# Reading the interface of a SecB minibinder

The starting design is an 83-residue minibinder that lays a long strand alongside a strand of its target, the preprotein translocase subunit SecB from Verrucomicrobiota.

Target sequence: MTPSPLQLERHFFSKVQIDAGPANKPGVANALLCEMEIGQAVEEPKRFQVVLRLKLQSPPDNTASYTGEIHAVGLFKVVNGWPEERIGDLVEANGAAFLYGCIREMVLNVTSRGPWPAVTLGAVTFVQPKTKPANSASAALLPQEAGKS

Starting binder: QDALERFVRALAESADAEGAALWIEEDDGELKLRAVYSLPESLLELAEELVRELRESSPDRSGRRDDFRWRRRIMVYPVRNDQ

Predicted starting complex, target first:
Amino acid sequence: MTPSPLQLERHFFSKVQIDAGPANKPGVANALLCEMEIGQAVEEPKRFQVVLRLKLQSPPDNTASYTGEIHAVGLFKVVNGWPEERIGDLVEANGAAFLYGCIREMVLNVTSRGPWPAVTLGAVTFVQPKTKPANSASAALLPQEAGKS
Amino acid sequence: QDALERFVRALAESADAEGAALWIEEDDGELKLRAVYSLPESLLELAEELVRELRESSPDRSGRRDDFRWRRRIMVYPVRNDQ
């Protein structure tokens, strides 16, 4: 068994808020906003913090069945020997996907206990296509050639 | 760019969403809309307002801010109830 190149040291939710609207509104679309921040520890460059903030928001004139805001934090370590130029892709693809799965389960769990049909967030990928560095941190997060995988 | 548009389309399709949009933080710290796929204008306007609100949100990071070097991006796509 081979250890993953990205090891989870700790994760936690810093915010869990899910609200049931006043009625079941099938077909009302929310905006799903997914903010991701990646922090590299200055004194331990193999340690990373990923913060994933997910928000389900309806338009003001029509409230969806559920809305909410969930924040998850993961503390990760990259194994020694992983190519430094590929660390950003690893942390983003695997770290964010892990946290999104945690958030998906939290949303499903809470809404399955609510007054309206439960919400299961769709599967998403954080895998970036192979990229060339154009700038520093922004280029590391920016997919350059989607669909090449 | 074409690659970003294909990526955002793939995100929307994998999430079973009607469309998606992607913001990326530039070197100057400004979030810039980098790609949009099939997002109705009303939802895009909502998403732009939400992205502005996030610039002002309180941090929930672990540890001190200066102990880390930060990068940020935002993805937005519509979802329906009962999906």
């Amino acid at each position: 068994m081979t250890p993953s190149p990205l090891q989870l040291e700790r994760h936690f939710f810093s915010k869990v808020q899910i609200d049931a609207g006043p009625a079941n509104k099938p077909g009302v679309a929310n905006a799903l906003l997914c903010e991701m921040e990646i922090g590299q520890a200055v004194e331990e460059p193999k340690r990373f913090q990923v913060v994933l903030r997910l928000k389900l928001q309806s338009p003001p004139d029509n409230t969806a069945s559920y809305t909410g805001e969930i924040h998850a934090v993961g503390l990760f370590k990259v194994v020694n020997g992983w190519p430094e130029e590929r660390i950003g892709d690893l942390v983003e693809a695997n770290g964010a996907a892990f946290l999104y799965g945690c958030i998906r389960e939290m949303v499903l769990n809470v809404t399955s206990r609510g007054p309206w049909p439960a919400v299961t967030l769709g599967a998403v990928t954080f895998v970036q296509p192979k990229t060339k560095p154009a700038n520093s941190a922004s280029a590391a997060l920016l997919p350059q050639e989607a669909g090449k995988s | 760019q074409d690659a970003l548009e294909r990526f955002v389309r793939a995100l929307a399709e994998s999430a079973d969403a009607e469309g998606a949009a992607l913001w990326i933080e530039e070197d100057d710290g400004e979030l810039k809309l980098r790609a949009v796929y099939s997002l109705p204008e009303s939802l895009l306007e909502l998403a732009e307002e939400l992205v502005r609100e996030l610039r002002e949100s309180s941090p929930d990071r672990s540890g001190r801010r200066d102990d880390f070097r930060w990068r940020r991006r935002i993805m937005v796509y519509p979802v329906r109830n009962d999906q």

The binder's third strand and the loop before it form backbone hydrogen bonds along the target from N30 to V42. Its first helix lies near target A123 and P129, and its second rests against target L33, K55, Q57 and P59. Every structure here, and every verdict on whether binding rises, falls or holds, is computed rather than measured.

## 1. D60G

Can you tell whether D60G improves the binder's affinity? No improvement is predicted: affinity holds about steady, and the starting design stays.

Binder D60, in a loop, has no consistent partner, and glycine only grazes target S14, V51 and V73. Binder F7, S57 and P59 gain contacts with target V127, R53 and V51 respectively, and binder R61 no longer sits near the like-charged target R53, yet no clear benefit follows.

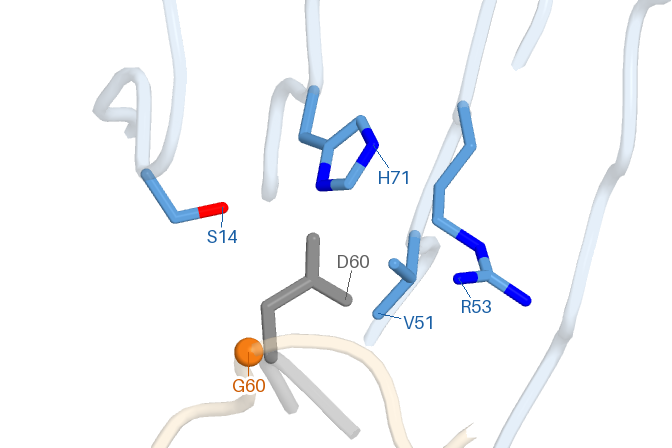
D60G near target S14, V51, R53 and H71, with the old side chain gray, the new orange and target residues blue. These views use one predicted model apiece and draw its polar contacts as dashes; the text counts only contacts that most of the models share.

## 2. R6F

With R6F, would the binder hold the target more firmly? Yes, more firmly in the prediction, and the swap is carried forward.

Arginine at this first-helix position makes no lasting contact, while phenylalanine brushes target P129. An aromatic ring may suit the nonpolar proline, though so light a touch is a thin explanation.

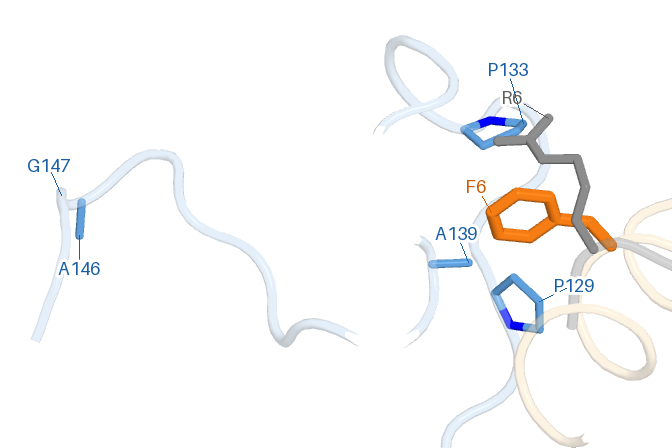
R6F with target P129, P133 and A139.

## 3. R65K

Is R65K an upgrade over the best design so far? No, it is a predicted downgrade and is dropped.

Neither side chain at this loop position engages the target consistently. Binder R61 leaves the vicinity of target R53, which should if anything ease repulsion, so the contacts do not explain the loss.

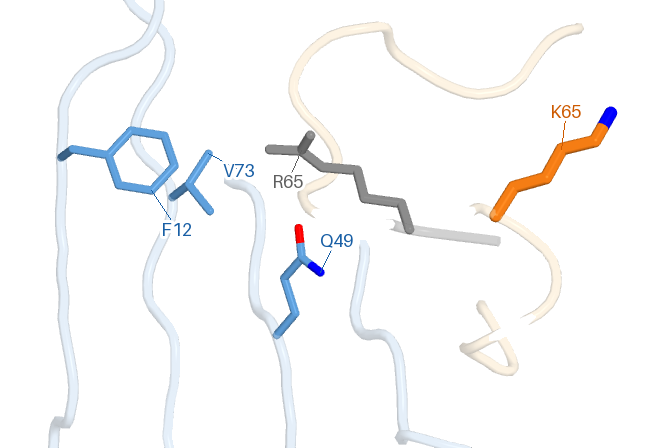
R65K with target F12, Q49 and V73.

## 4. D60R and I74V

Would a variant with D60R and I74V outcompete the best design so far? No, it is expected to lose and is set aside.

In the design carrying R6F, binder D60 hydrogen-bonds to target S14 and H71 and forms a salt bridge with target R53. Binder I74, on the pairing strand, rests on target L33 and E35. The variant cannot be placed reliably. Charge reversal could repel R53, and valine offers less surface, but neither swap is tested alone.

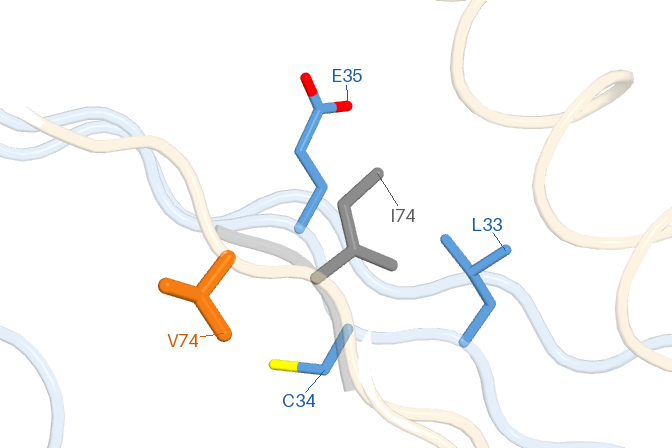
I74V with target L33, C34 and E35, the variant overlaid on the earlier pose.

## 5. Q83M

Is Q83M worth pursuing? No, it is predicted to bind worse.

The binder's terminal glutamine has no stable target contact, and the methionine variant has no dependable pose. The contacts leave this result unexplained.

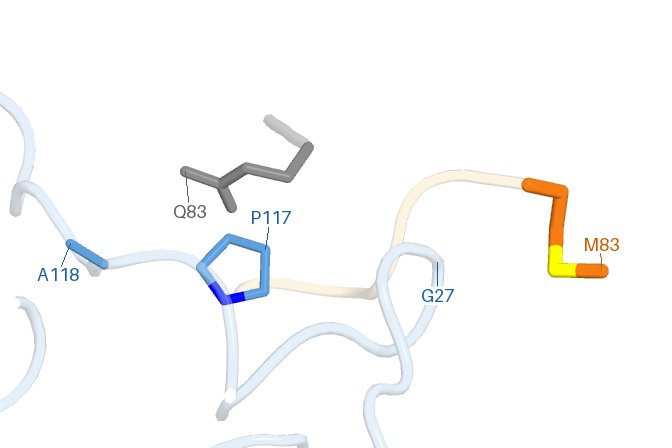
Q83M with target G27, P117 and A118, the variant overlaid on the earlier pose.

## 6. R72K

Does R72K improve affinity? No, predicted affinity drops, so arginine stays.

Binder R72, on the pairing strand, lies against target E35 and E37 and forms a salt bridge with E35. Lysine keeps the charge, but the variant's placement is uncertain. Arginine's longer reach and broad charged tip may fit this acidic patch better.

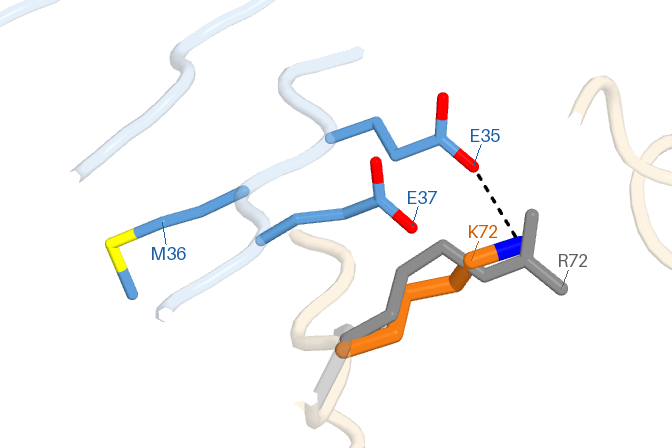
R72K with target E35, M36 and E37.

## 7. R71Q

Would R71Q give the binder a firmer hold? No, the modelled hold is less firm, and the swap is discarded.

Both residues make the strand's backbone hydrogen bond to target I38, but the pose shifts and binder L11 loses target V124. Removing a positive charge near target E92 may contribute, although R71 shows no salt bridge at this stage.

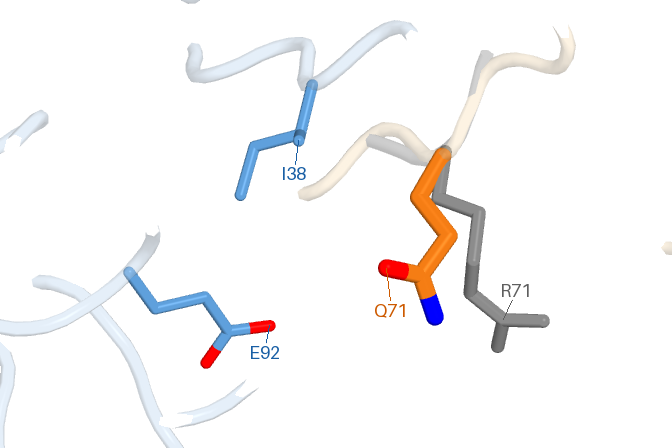
R71Q with target I38 and E92.

## 8. F68I

Is F68I an upgrade for binding? No, it is a large predicted downgrade, and phenylalanine stays.

At the start of the pairing strand, binder F68 covers target G39, Q40, A41 and Q49. With isoleucine, no trustworthy pose emerges. A flat ring probably covers the surface over the small glycine and alanine better than a shorter, branched side chain can.

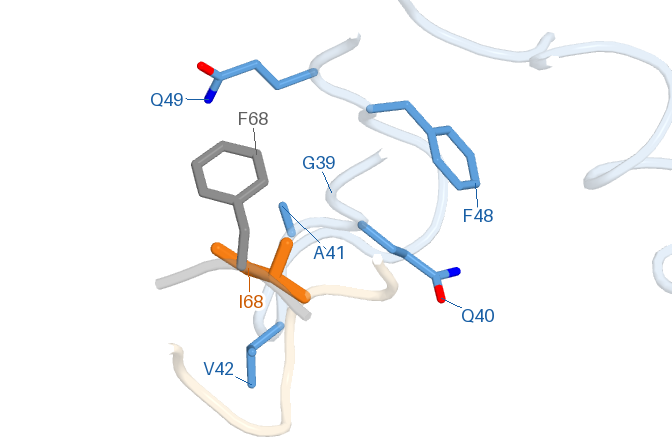
F68I with target G39, Q40, A41 and Q49, the variant overlaid on the earlier pose.

## 9. P78S

Would the P78S variant outcompete the best design so far? Yes, it is predicted to, and P78S joins R6F.

Binder P78 skims target A29, N30 and A31, and serine skims only N30, so added contact is not the explanation. Proline restricts the backbone and lacks an amide hydrogen, and replacing it may let the strand adopt a more regular shape.

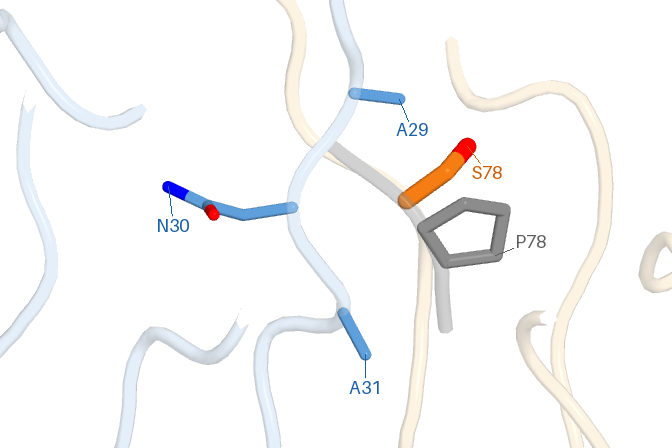
P78S with target A29, N30 and A31.

## 10. D67A and R73M

Is the pair D67A and R73M worth pursuing? No, its computed binding is worse.

Alanine preserves the binder loop's backbone bond to target V42. On the strand, methionine preserves the backbone bond and packing with target M36, but loses arginine's salt bridge to target E92 and hydrogen bond to the backbone of target F126. Those losses are a plausible cause, though D67A may share the blame.

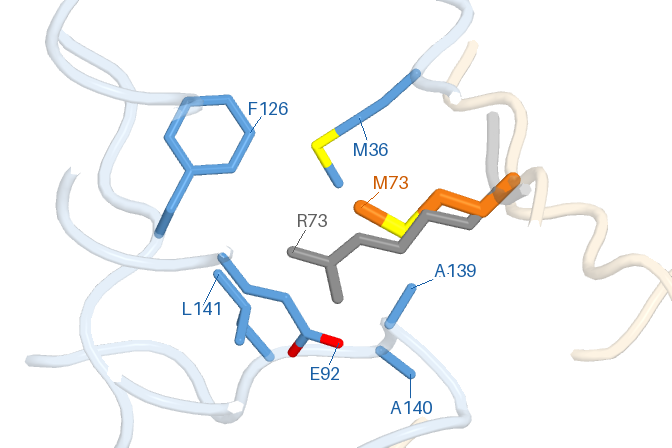
R73M with target M36, E92 and F126.

## 11. G63L

Does G63L raise affinity? No, predicted affinity falls sharply, so glycine stays.

Binder G63 has no regular target partner. Leucine reaches target V73, but binder R73 loses its hydrogen bond to target F126. The loop may need glycine's flexibility or small size more than an extra nonpolar contact.

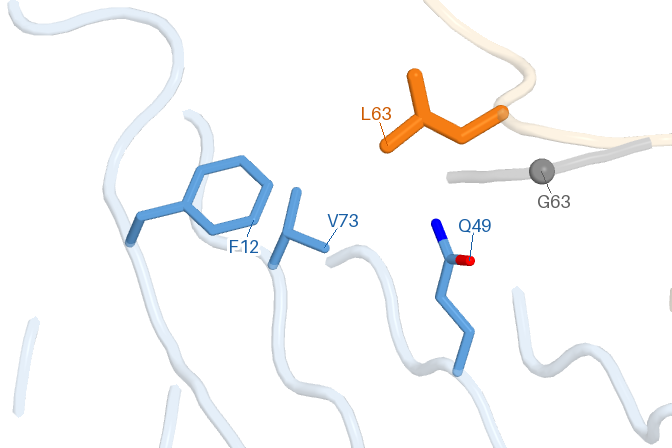
G63L with target F12, Q49 and V73, the old binder overlaid on the new pose.

## 12. R73Y and N81E

With R73Y and N81E, would the binder hold on more firmly? No, far less firmly by prediction, and neither swap is kept.

Binder R73 engages target M36, E92 and F126, while N81, at the strand's end, lightly touches target V28 and S65. The variant's pose is unresolved. Tyrosine cannot replace the salt bridge to E92, but that effect cannot be separated from the new charge at position 81.

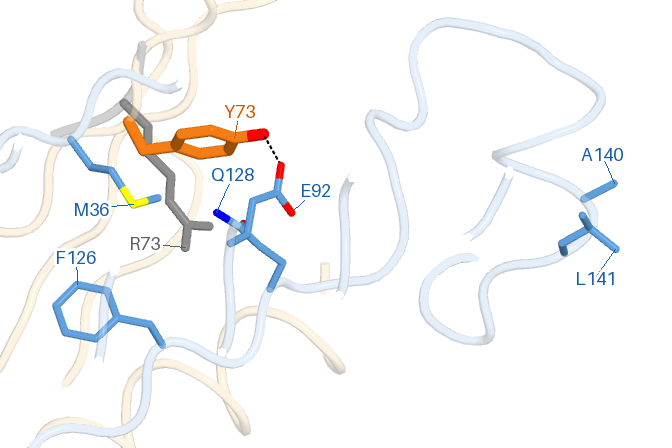
R73Y with target M36, E92 and F126.

## 13. D2T

Is D2T an upgrade over the best design so far? No, it is a sideways move in predicted binding and is not adopted.

Neither residue, near the start of the first helix, makes a persistent target contact. Binder R73 loses its bond to target F126 here too, suggesting that this loss alone does not account for the G63L result.

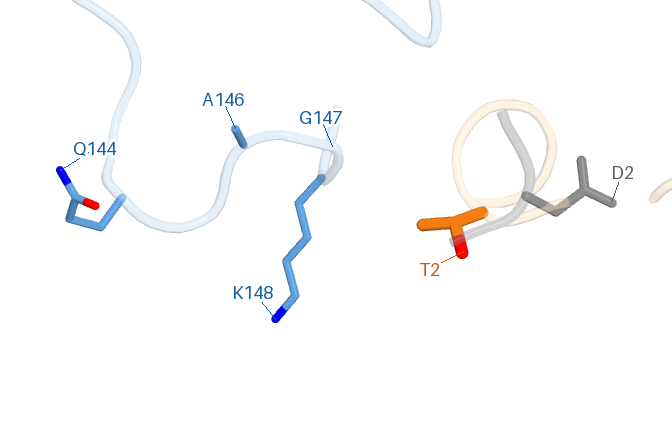
D2T with target Q144, A146, G147 and K148.

## 14. S57E and D82P

Would a variant with S57E and D82P outcompete the best design so far? Yes, by a wide predicted margin, and both swaps are carried forward.

Binder loop position 57 has no settled contact before or after. Near the binder's end, D82 rests on target P26, whereas proline nestles against target S65, P117 and V119 and makes a backbone hydrogen bond to target N24. Binder A3, R71 and N81 also gain packing with target P129, I38 and K25 respectively. Proline may anchor the tail on this partly nonpolar patch, but the trial does not isolate it from S57E.

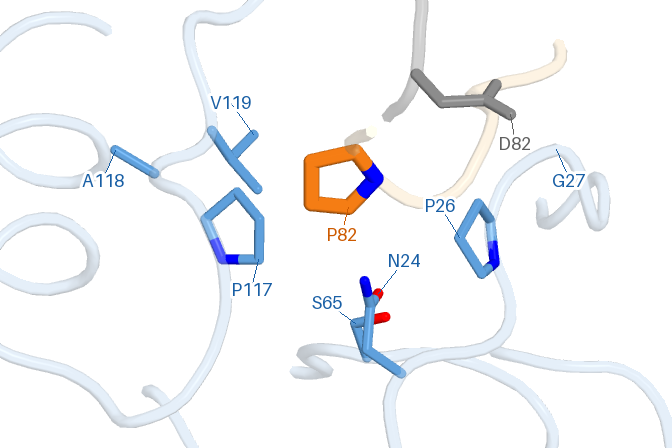
D82P with target N24, P26, S65, P117 and V119.

## 15. R69P

Is R69P worth pursuing? No, it is predicted to bind far worse.

Binder R69 hydrogen-bonds with target Q40, including backbone to backbone. Proline loses this bonding and touches target V42 in a different pose. Lacking an amide hydrogen, it probably interrupts the strand pairing.

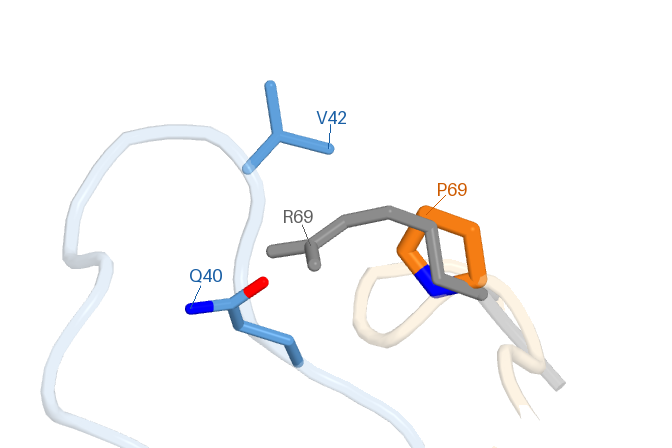
R69P with target Q40 and V42, the old binder overlaid on the new pose.

## 16. D67A and W70F

Do D67A and W70F together improve affinity? No, computed affinity drops steeply, and both are rejected.

Binder W70 spreads over target E37, I38, G39 and Q49, while phenylalanine only grazes I38. Position 67 loses its backbone bond to target V42 and just brushes Q40. Binder S14 and A15 also lose their bonds to target A123, and binder R71 its packing on I38. Since D67A kept the V42 bond in trial 10, the smaller ring is a reasonable suspect, though unproven.

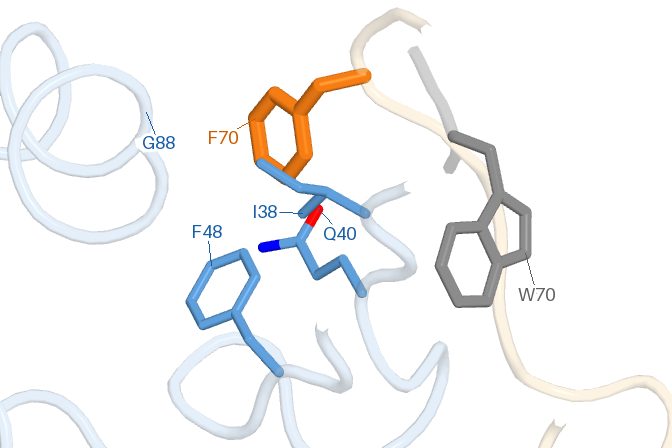
W70F with target I38, Q40, F48 and G88, the old binder overlaid on the new pose.

## 17. L54M

Would L54M tighten the binder's hold? No, the predicted hold is looser, so leucine stays.

Binder L54, in a loop, scarcely meets target E35. Methionine contacts target L33, E35, R53 and K55, but the binder sits differently. Accommodating the longer side chain may cost more than the added contact returns.

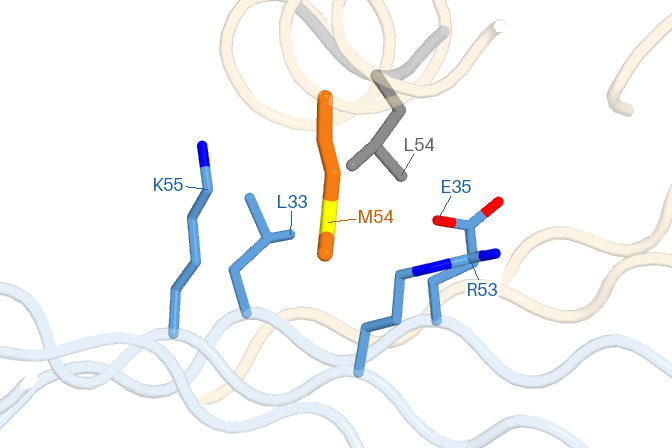
L54M with target L33, E35, R53 and K55.

## 18. R73F

Is R73F an upgrade for binding? No, it is a large predicted downgrade, and arginine stays.

Phenylalanine retains the backbone bond and packing with target M36 but loses the polar links to target E92 and F126. Binder A15, L46 and R71 also lose contacts with target A123, Q57 and I38 respectively. This lone swap, consistent with the methionine and tyrosine variants, suggests that bulk cannot replace arginine's charge and hydrogen bonding.

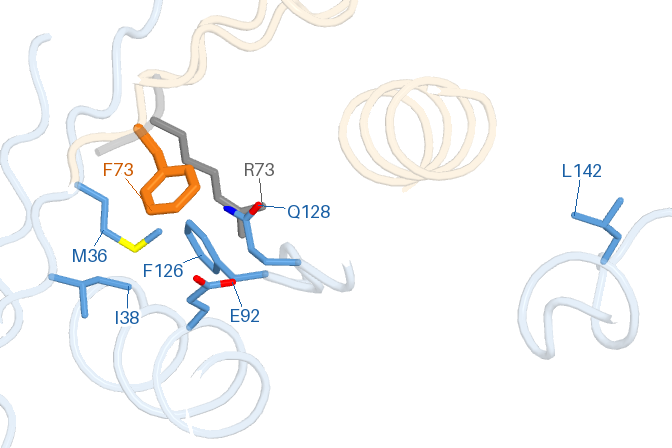
R73F with target M36, I38, E92 and F126.

## What this target wants

The best design overall carries R6F, S57E, P78S and D82P. It is predicted to bind far better than the start, with a confidently modelled interface.

Final binder: QDALEFFVRALAESADAEGAALWIEEDDGELKLRAVYSLPESLLELAEELVRELREESPDRSGRRDDFRWRRRIMVYSVRNPQ

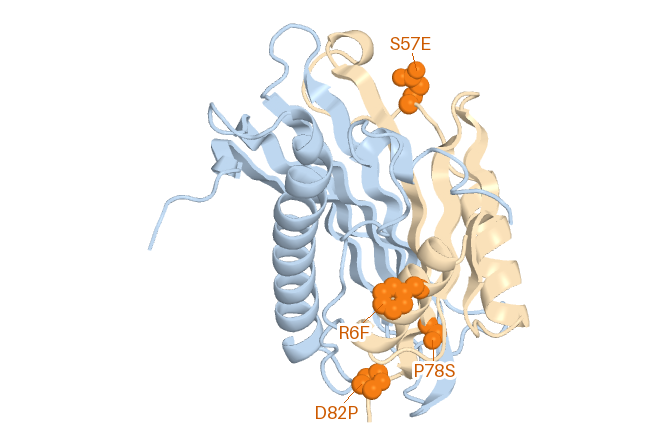
The final complex, with the target pale blue, the binder pale orange and side chains that differ from the start as orange spheres.

The predictions favor an unbroken binder strand paired along target N30 to V42. On it, they favor large aromatics at binder positions 68 and 70, over target G39 and Q49, and arginines at 71 to 73, near the acidic target residues E35, E37 and E92. The evidence for W70 comes from a paired swap.

Around that core, they favor phenylalanine at binder position 6, glycine at 63 and serine over proline at 78. Proline at 82, against target P117 and V119, is favored in combination with glutamate at 57.

They disfavor proline within the pairing strand, uncharged replacements for binder R71 or R73, and added loop contacts from leucine at 63 or methionine at 54. Even lysine for arginine, at binder position 65 or 72, lowers predicted binding.